# A minibinder against a Campylobacter RelE family toxin

The binder covers a mostly helical surface of its target, a type II toxin-antitoxin system RelE family toxin from Campylobacter sp. Hydrophobic side chains lie there among lysines and glutamates, with strand and loop residues alongside.

Target sequence: MKTTINNRADKHLEKLLKGDPKSALKIKIFLNEVLATAQNPLELSNCRKVMGATDNRWRWRVGQYRIIGIITNSNEIQILSIIEIDKKDDNTYNK

Starting binder, 92 residues: DDDENDYDSGMDMYRMLGSRGGLERKIAEFKELLAEGKLTPYSLLEYKTLFEMVLEKAEKDKRKGRKSYFSEELLERARQALAEVEAAIAAQ

Here is the predicted structure of the unmutated complex.
């Protein structure tokens, strides 16, 4: 399954490298080496479907962060955002 | 620490770096970019973090009696590479 990352999430990883370099590196390797090569990326043990979303939205946990993505109409994963778990707001998963 | 993590991407990272020759490739990349003068503050931070995490993992495994993903020869190459990264950062 093809995986892409949107520009906002990519820039977030860039900033995260300065503030939390170990987490940023773990996320980059997860995206490029695990998610992109997985036979069944939605069946990974760190993956959960985001319930109540208006799209086909999924999330993967990497340390203290969640990686939010959607499955597009062309059956590709598009990574949309990276969210720190301890900083909950009202609609953490619906962005 | 057996917390709520269903998947530890850190373990997959070390397996890729050790078992699949990933660390050797990263050291070679770094040395090439260093020789070409193409390292940036951002890329230096990435290499520094990578080599530090590898060396910390290897030391923890040794203390806990676990088998390392990395040979002693490769760990020594990583120590040398880390020293070079730190020298390059200081030269900025």
């Amino acid at each position: 399954m093809k995986t892409t990352i949107n520009n906002r999430a990519d820039k977030h990883l860039e900033k995260l490298l300065k503030g939390d370099p170990k987490s940023a590196l773990k996320i980059k390797i997860f995206l490029n080496e695990v998610l992109a090569t997985a036979q069944n990326p939605l069946e990974l043990s760190n993956c959960r479907k985001v319930m109540g979303a208006t799209d086909n939205r999924w999330r993967w946990r990497v340390g203290q962060y969640r990686i939010i993505g959607i499955i597009t109409n062309s059956n590709e994963i598009q990574i949309l955002s990276i969210i720190e778990i301890d900083k909950k707001d009202d609609n953490t998963y619906n962005k | 620490d057996d917390d709520e993590n269903d998947y530890d991407s850190g373990m997959d990272m070390y397996r890729m770096l050790g078992s699949r020759g990933g660390l050797e490739r990263k050291i070679a990349e770094f040395k090439e970019l260093l020789a070409e003068g193409k390292l940036t503050p951002y890329s230096l931070l990435e290499y520094k973090t990578l080599f530090e995490m590898v060396l910390e993992k290897a030391e923890k495994d040794k203390r806990k009696g676990r088998k390392s993903y990395f040979s002693e020869e490769l760990l020594e190459r990583a120590r040398q590479a880390l020293a070079e990264v730190e020298a390059a950062i200081a030269a900025q």

All structures and binding effects here are computed predictions, not experimental findings.

At the start, binder helix 3 lies against target L17, P21, K22 and L25, helix 1 meets target I29 and E33, and the N-terminal loop reaches target F30, V34 and R61. Each round adds mutations to the parent, the best design so far, and is judged against it. Mutations are always in the binder.

## The N-terminal loop and helix 3

Problem 1. Might the N5T, M53T variant be expected to bind the target more poorly?

Solution. Yes, poorer binding is expected, and the parent stays. In the parent, binder N5 only grazes target R61, whereas M53 in helix 3 rests against target K22 and K26. The variant cannot be placed reliably. Threonine may be too short to cover the hydrocarbon stems of those lysines, though the two mutations cannot be separated.

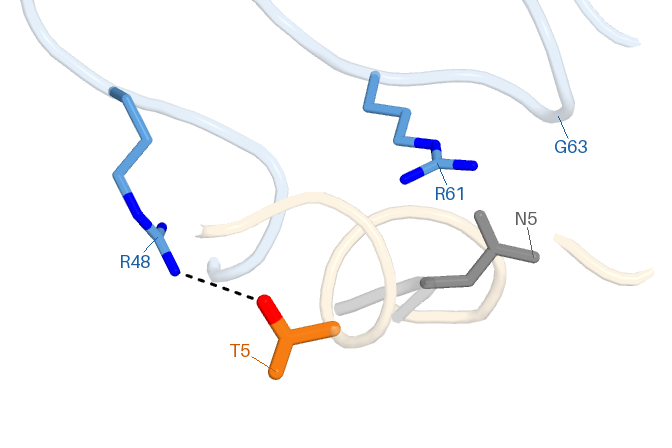
N5T near target R48, R61 and G63, with the old side chain gray, the new one orange and target residues blue. These views use one predicted model apiece and draw its polar contacts as dashes; some don't hold up in repeat predictions, and the text doesn't count them.

Problem 2. Is predicted binding lower or higher after D6S and E46L?

Solution. Neither; it is essentially the same, so the parent stays. Binder loop residue 6 gives up a salt bridge to target R48 and brushes target R61 and G63. In helix 3, L46 keeps the contact with target L17 and replaces a salt bridge to target K28 with packing. The binder shifts, bringing its M13, L17 and R25 to target K26, I29 and E33 respectively, which may offset the lost charge pairs.

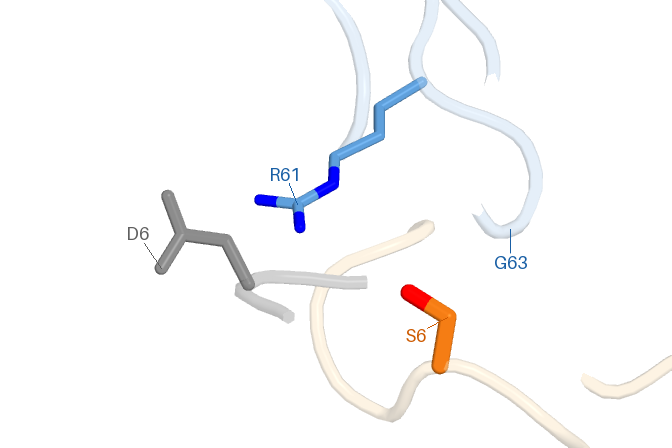
D6S near target R61 and G63, with the parent laid onto the variant's pose.

Problem 3. Do N5D and L45E make the modelled association less stable?

Solution. Yes, it is predicted to become less stable, and both are dropped. Binder N5 has only a glancing contact with target R61, while L45 in helix 3 packs against target L17. No dependable pose emerges for the variant. A carboxylate facing leucine is a plausible cause, since it would shed water without gaining a partner, but N5D may contribute.

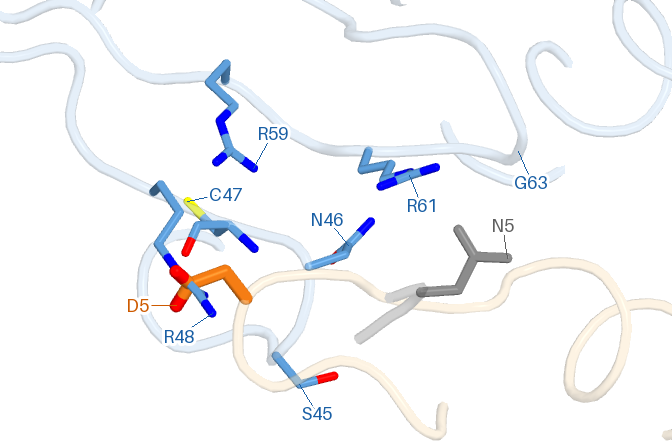
N5D laid onto the parent's pose, near target residues including N46, R48 and R61.

Problem 4. Do D6Y and T49W cost us anything in predicted binding?

Solution. Yes, a great deal of predicted binding is lost, and the parent stays. In the parent, loop residue D6 pairs with target R48, and T49 in helix 3 nestles among target P21, K22 and L25. The variant has no trustworthy placement. Round 2 tolerates losing that salt bridge, so tryptophan crowding a snug site seems likelier, although the bulky tyrosine could also interfere.

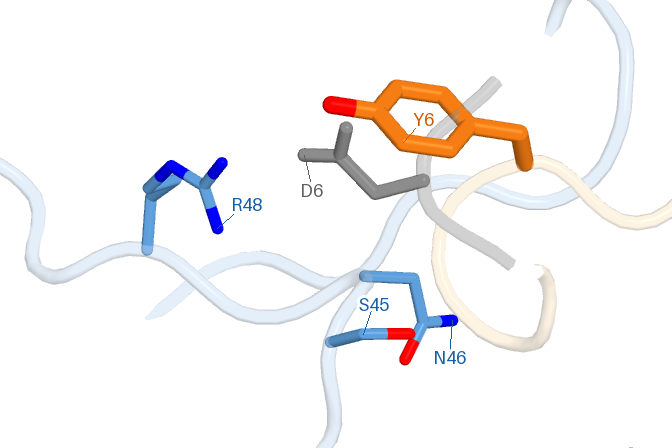
D6Y laid onto the parent's pose, near target S45, N46 and R48.

## The loop and the three contacting helices

Problem 5. What's the predicted binding outcome of D8G and G22V?

Solution. A large predicted improvement, and this variant becomes the parent. Neither original residue holds a steady contact. Now binder G8 hydrogen-bonds to target S45, including a backbone-to-backbone bond, and V22 in helix 2 packs against target E33. Glycine may let the loop bend as aspartate cannot, while valine adds packing surface; either or both could be responsible. The pose also shifts: binder Y7 bonds to the backbone of target K26, and binder M13 and L17 settle on target K26 and I29.

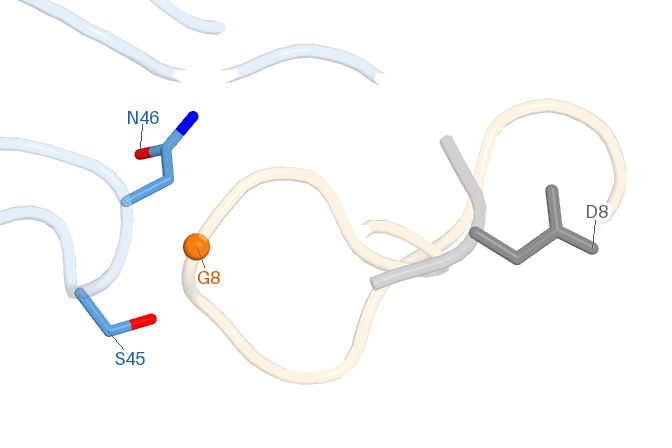
D8G near target S45 and N46, with the earlier binder laid onto the variant's pose.

Problem 6. Might the L17A, L50E variant be expected to bind more poorly?

Solution. Yes, far poorer binding is expected, so neither is kept. In the parent, L17 of helix 1 covers target I29 and L50 of helix 3 covers target L25. The variant finds no reliable pose. Alanine shortens one hydrophobic contact and glutamate puts charge at the other, so both could undermine the same nonpolar patch.

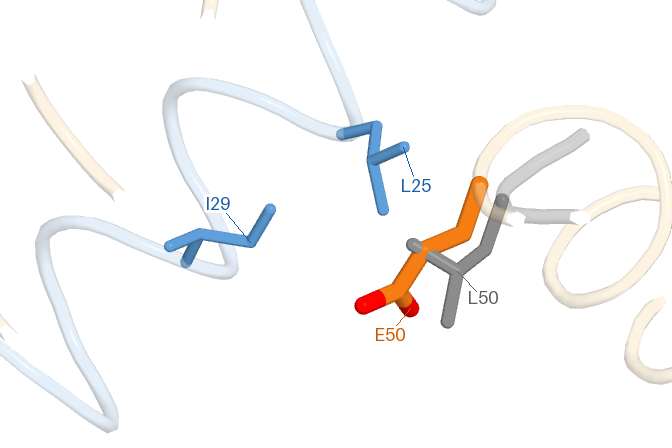
L50E beside target L25 and I29.

Problem 7. Is predicted binding lower or higher after Y7M and G8Q?

Solution. Lower, and the parent stays. Binder Y7 lies against target I29, F30 and V34 and bonds to the backbone of target K26, whereas M7 makes no lasting contact. Binder Q8 merely skims target S45, without glycine's hydrogen bonds. The binder shifts and its L17 leaves target I29. The loop appears to lose two footholds, with the share of each unknown.

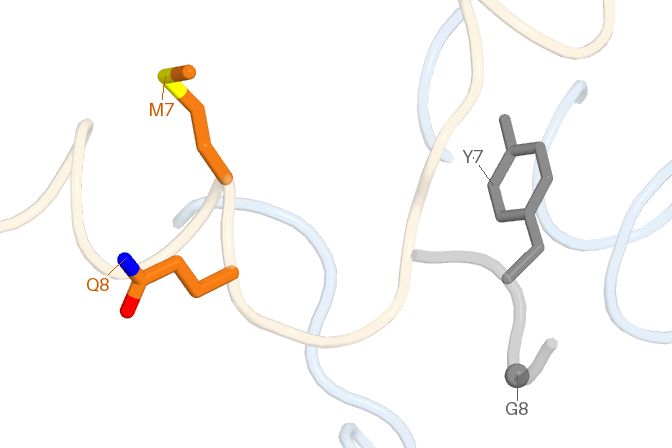
Y7M and G8Q, with the parent laid onto the variant's pose and no target residue near enough to draw.

Problem 8. Do M16R and L45E make the modelled association less stable?

Solution. Yes, it is predicted to be much less stable, and both are dropped. In helix 1, M16 packs against target E33; R16 instead bonds to that residue's backbone and touches target V34. Binder E45 loses leucine's contacts with target L17 and K18, and in the shifted pose binder Y7 leaves target V34. L45E also features in round 3, which suggests that this site prefers a nonpolar side chain, though neither round isolates it.

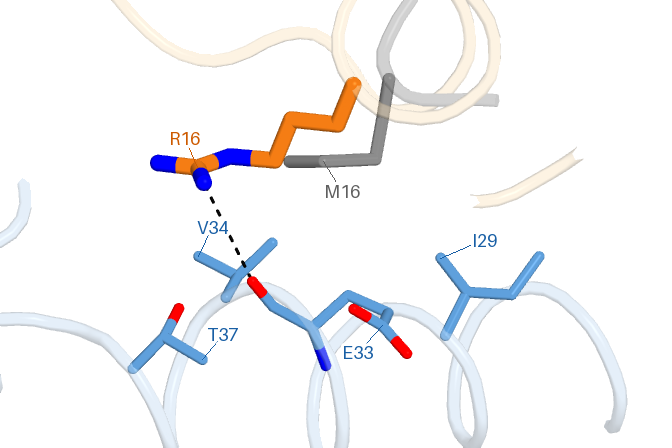
M16R among target I29, E33, V34 and T37.

## Loop acids and the ends of the helix 3 contact

Problem 9. Do E4D and Y42K cost us anything in predicted binding?

Solution. No cost; predicted binding holds, and the parent stays. Shortening binder E4 removes a faint contact with target G63. In helix 3, K42 still packs against target E14 and L17, but a hydrogen bond to target K28 gives way to neighbouring positive charges. Binder E46 also leaves target K28, while binder M16 gains target V34. Lysine's long stem may stand in adequately for the ring.

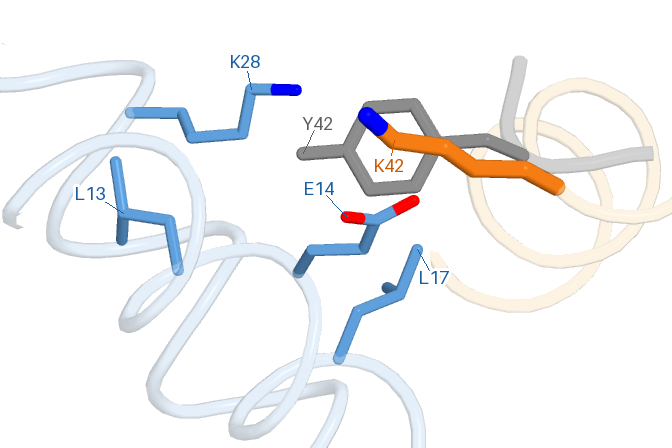
Y42K among target L13, E14, L17 and K28.

Problem 10. What's the predicted binding outcome of D2L and E56D?

Solution. No meaningful shift is predicted, and neither is kept. Binder loop position 2 has no stable contact in either form. In helix 3, E56 forms a salt bridge with target K22 that the shorter D56 does not. That bridge seems to add little, as is common for charge pairs exposed to water.

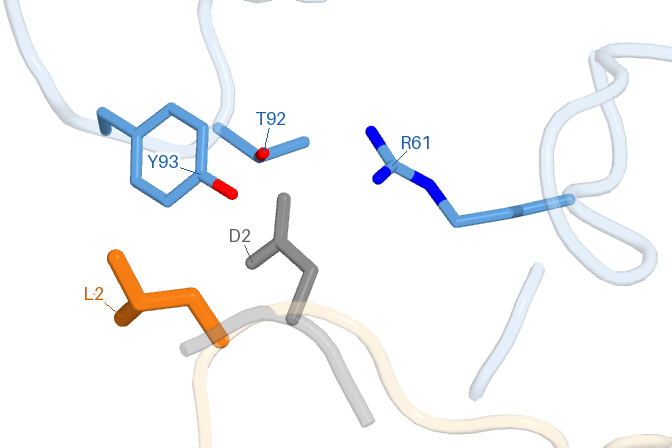
D2L with target R61, T92 and Y93.

Problem 11. Might the E4D, D12S variant be expected to bind more poorly?

Solution. No; it is expected to bind better, and it becomes the parent. Direct contacts do not explain this: binder D4 loses a light touch on target G63, and loop position 12 has no steady partner before or after. Elsewhere, binder D3 and D6 gain salt bridges to target K26, with D6 also packing against it, while binder L17 leaves target I29. The benefit may come indirectly from a rearranged loop.

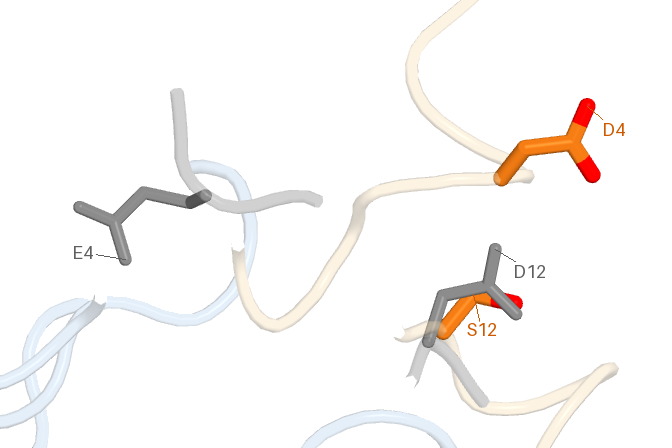
E4D and D12S, with the earlier binder laid onto the variant's pose and no target residue near enough to draw.

## The target helix from P21 to V34

Problem 12. Is predicted binding lower or higher after K26H and T49E?

Solution. Much lower, so the parent stays. Binder K26 in helix 2 only brushes target I29 and E33, while binder T49 sits against target P21 and L25. The variant cannot be positioned with confidence. Together with round 4, this suggests that position 49 has little room for bulk or charge, though each round carries a second mutation.

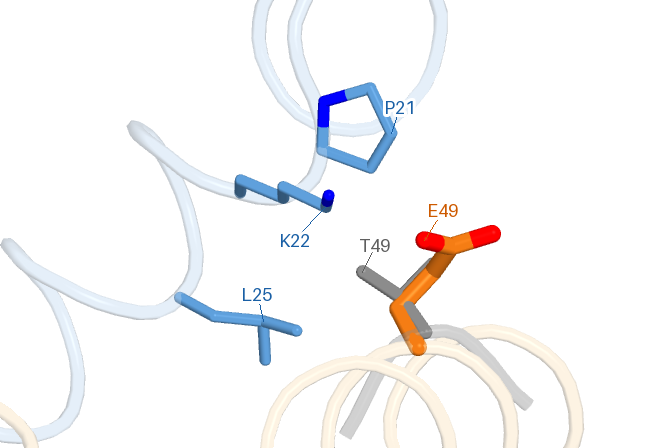
T49E beside target P21, K22 and L25.

Problem 13. Do Y7F and Y42F make the modelled association less stable?

Solution. Yes, lower stability is predicted, and both are dropped. Each mutation removes a hydroxyl. Binder F7 still packs against target F30, V34 and V62 but lacks tyrosine's hydrogen bonds to the backbone of target K26 and F30. Binder F42 keeps target E14 and L17 and adds target K18. Elsewhere, binder D6 gains a backbone bond to target G63, while binder S9 loses its backbone bond to target S45 and binder L45 leaves target K18. Since position 42 accepts lysine in round 9, the hydroxyl of Y7 is the likelier loss.

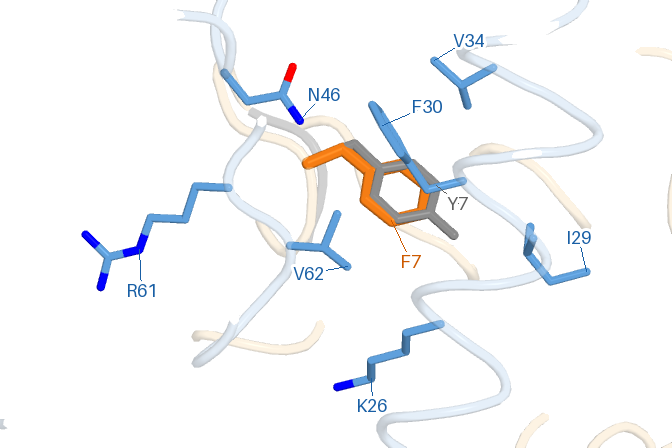
Y7F among target residues including K26, F30, V34 and V62.

Problem 14. Do S9K and M16V cost us anything in predicted binding?

Solution. No, predicted binding improves, and this variant becomes the parent. Binder K9 gives up serine's hydrogen bonds to target S45, while V16 covers target E33 and V34 as methionine does. Binder D6 gains packing and a backbone bond with target G63, and binder D3 loses its bridge to target K26. Valine may do the same job with less flexibility to surrender, or the loop may sit better; the contacts do not settle which.

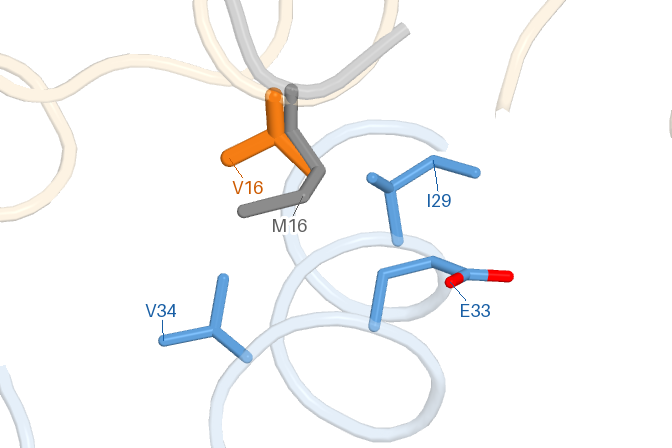
M16V beside target I29, E33 and V34.

Problem 15. What's the predicted binding outcome of Y7Q and E56N?

Solution. A large predicted reduction, and the parent stays. Binder Q7 retains neither tyrosine's hydrogen bonds nor its packing against target K26, F30, V34 and V62. Binder N56 loses the bridge to target K22. Binder D6 and M13 lose contacts too, and new packing by binder M11, V16 and L17 apparently cannot compensate. Round 10 loses the same bridge harmlessly, which points to Y7Q: glutamine can hydrogen-bond but has no ring.

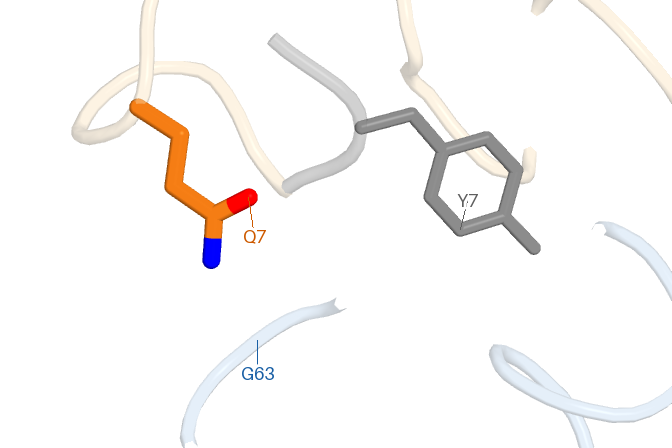
Y7Q near target G63, with the parent laid onto the variant's pose.

Problem 16. Might the D6T, L45F variant be expected to bind more poorly?

Solution. No; binding is expected to be similar, and the parent stays. Binder T6 keeps the backbone bond to target G63 and packs against target V62, while binder D3 takes over the bridge to target K26. Binder F45 retains target L17 and reaches target P21, consistent with a site that accepts nonpolar groups. Binder V16 and E46 gain packing on target I29 and L17, and binder L50 leaves target L25, so gains and losses may balance.

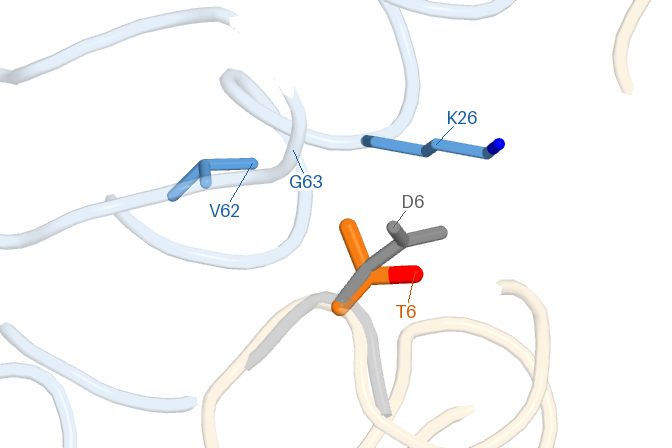
D6T near target K26, V62 and G63.

## The whole interface

The best design comes from round 14. It carries E4D, D8G, S9K, D12S, M16V and G22V, has a confidently modelled interface, and is predicted to bind far better than the start.

Final sequence: DDDDNDYGKGMSMYRVLGSRGVLERKIAEFKELLAEGKLTPYSLLEYKTLFEMVLEKAEKDKRKGRKSYFSEELLERARQALAEVEAAIAAQ

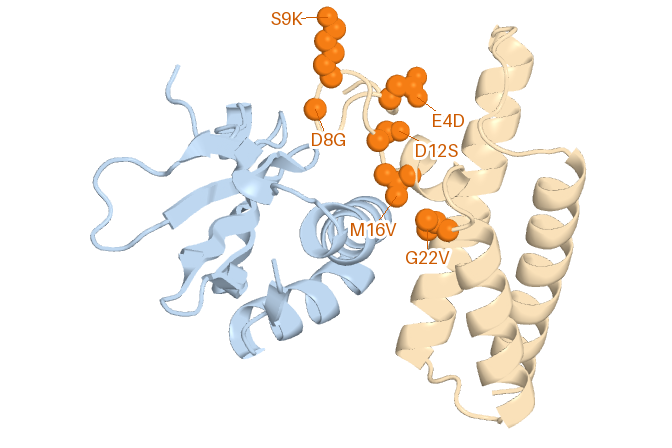
The final complex, with the target pale blue, the binder pale orange and side chains that differ from the start as orange spheres.

In the binder's loop, the predictions favor tyrosine at 7, its ring against target F30, V34 and V62 and its hydroxyl available to the target backbone. Glycine at 8 appears to suit the approach to target S45, and position 6 can bond to target G63 as aspartate or threonine.

On the helices, they favor nonpolar cover: binder M13 over target L25, K26 and I29, valines at 16 and 22 beside target E33, leucine or phenylalanine at 45 against target L17, a compact T49 and L50 at target L25, and M53 across target K22 and K26. Binder positions 42, 46 and 56 look more forgiving.

Because the mutations come in pairs, these preferences remain inferences. The predictions argue against replacing binder Y7, placing glutamate at 45, 49 or 50, or putting a bulky residue at 49.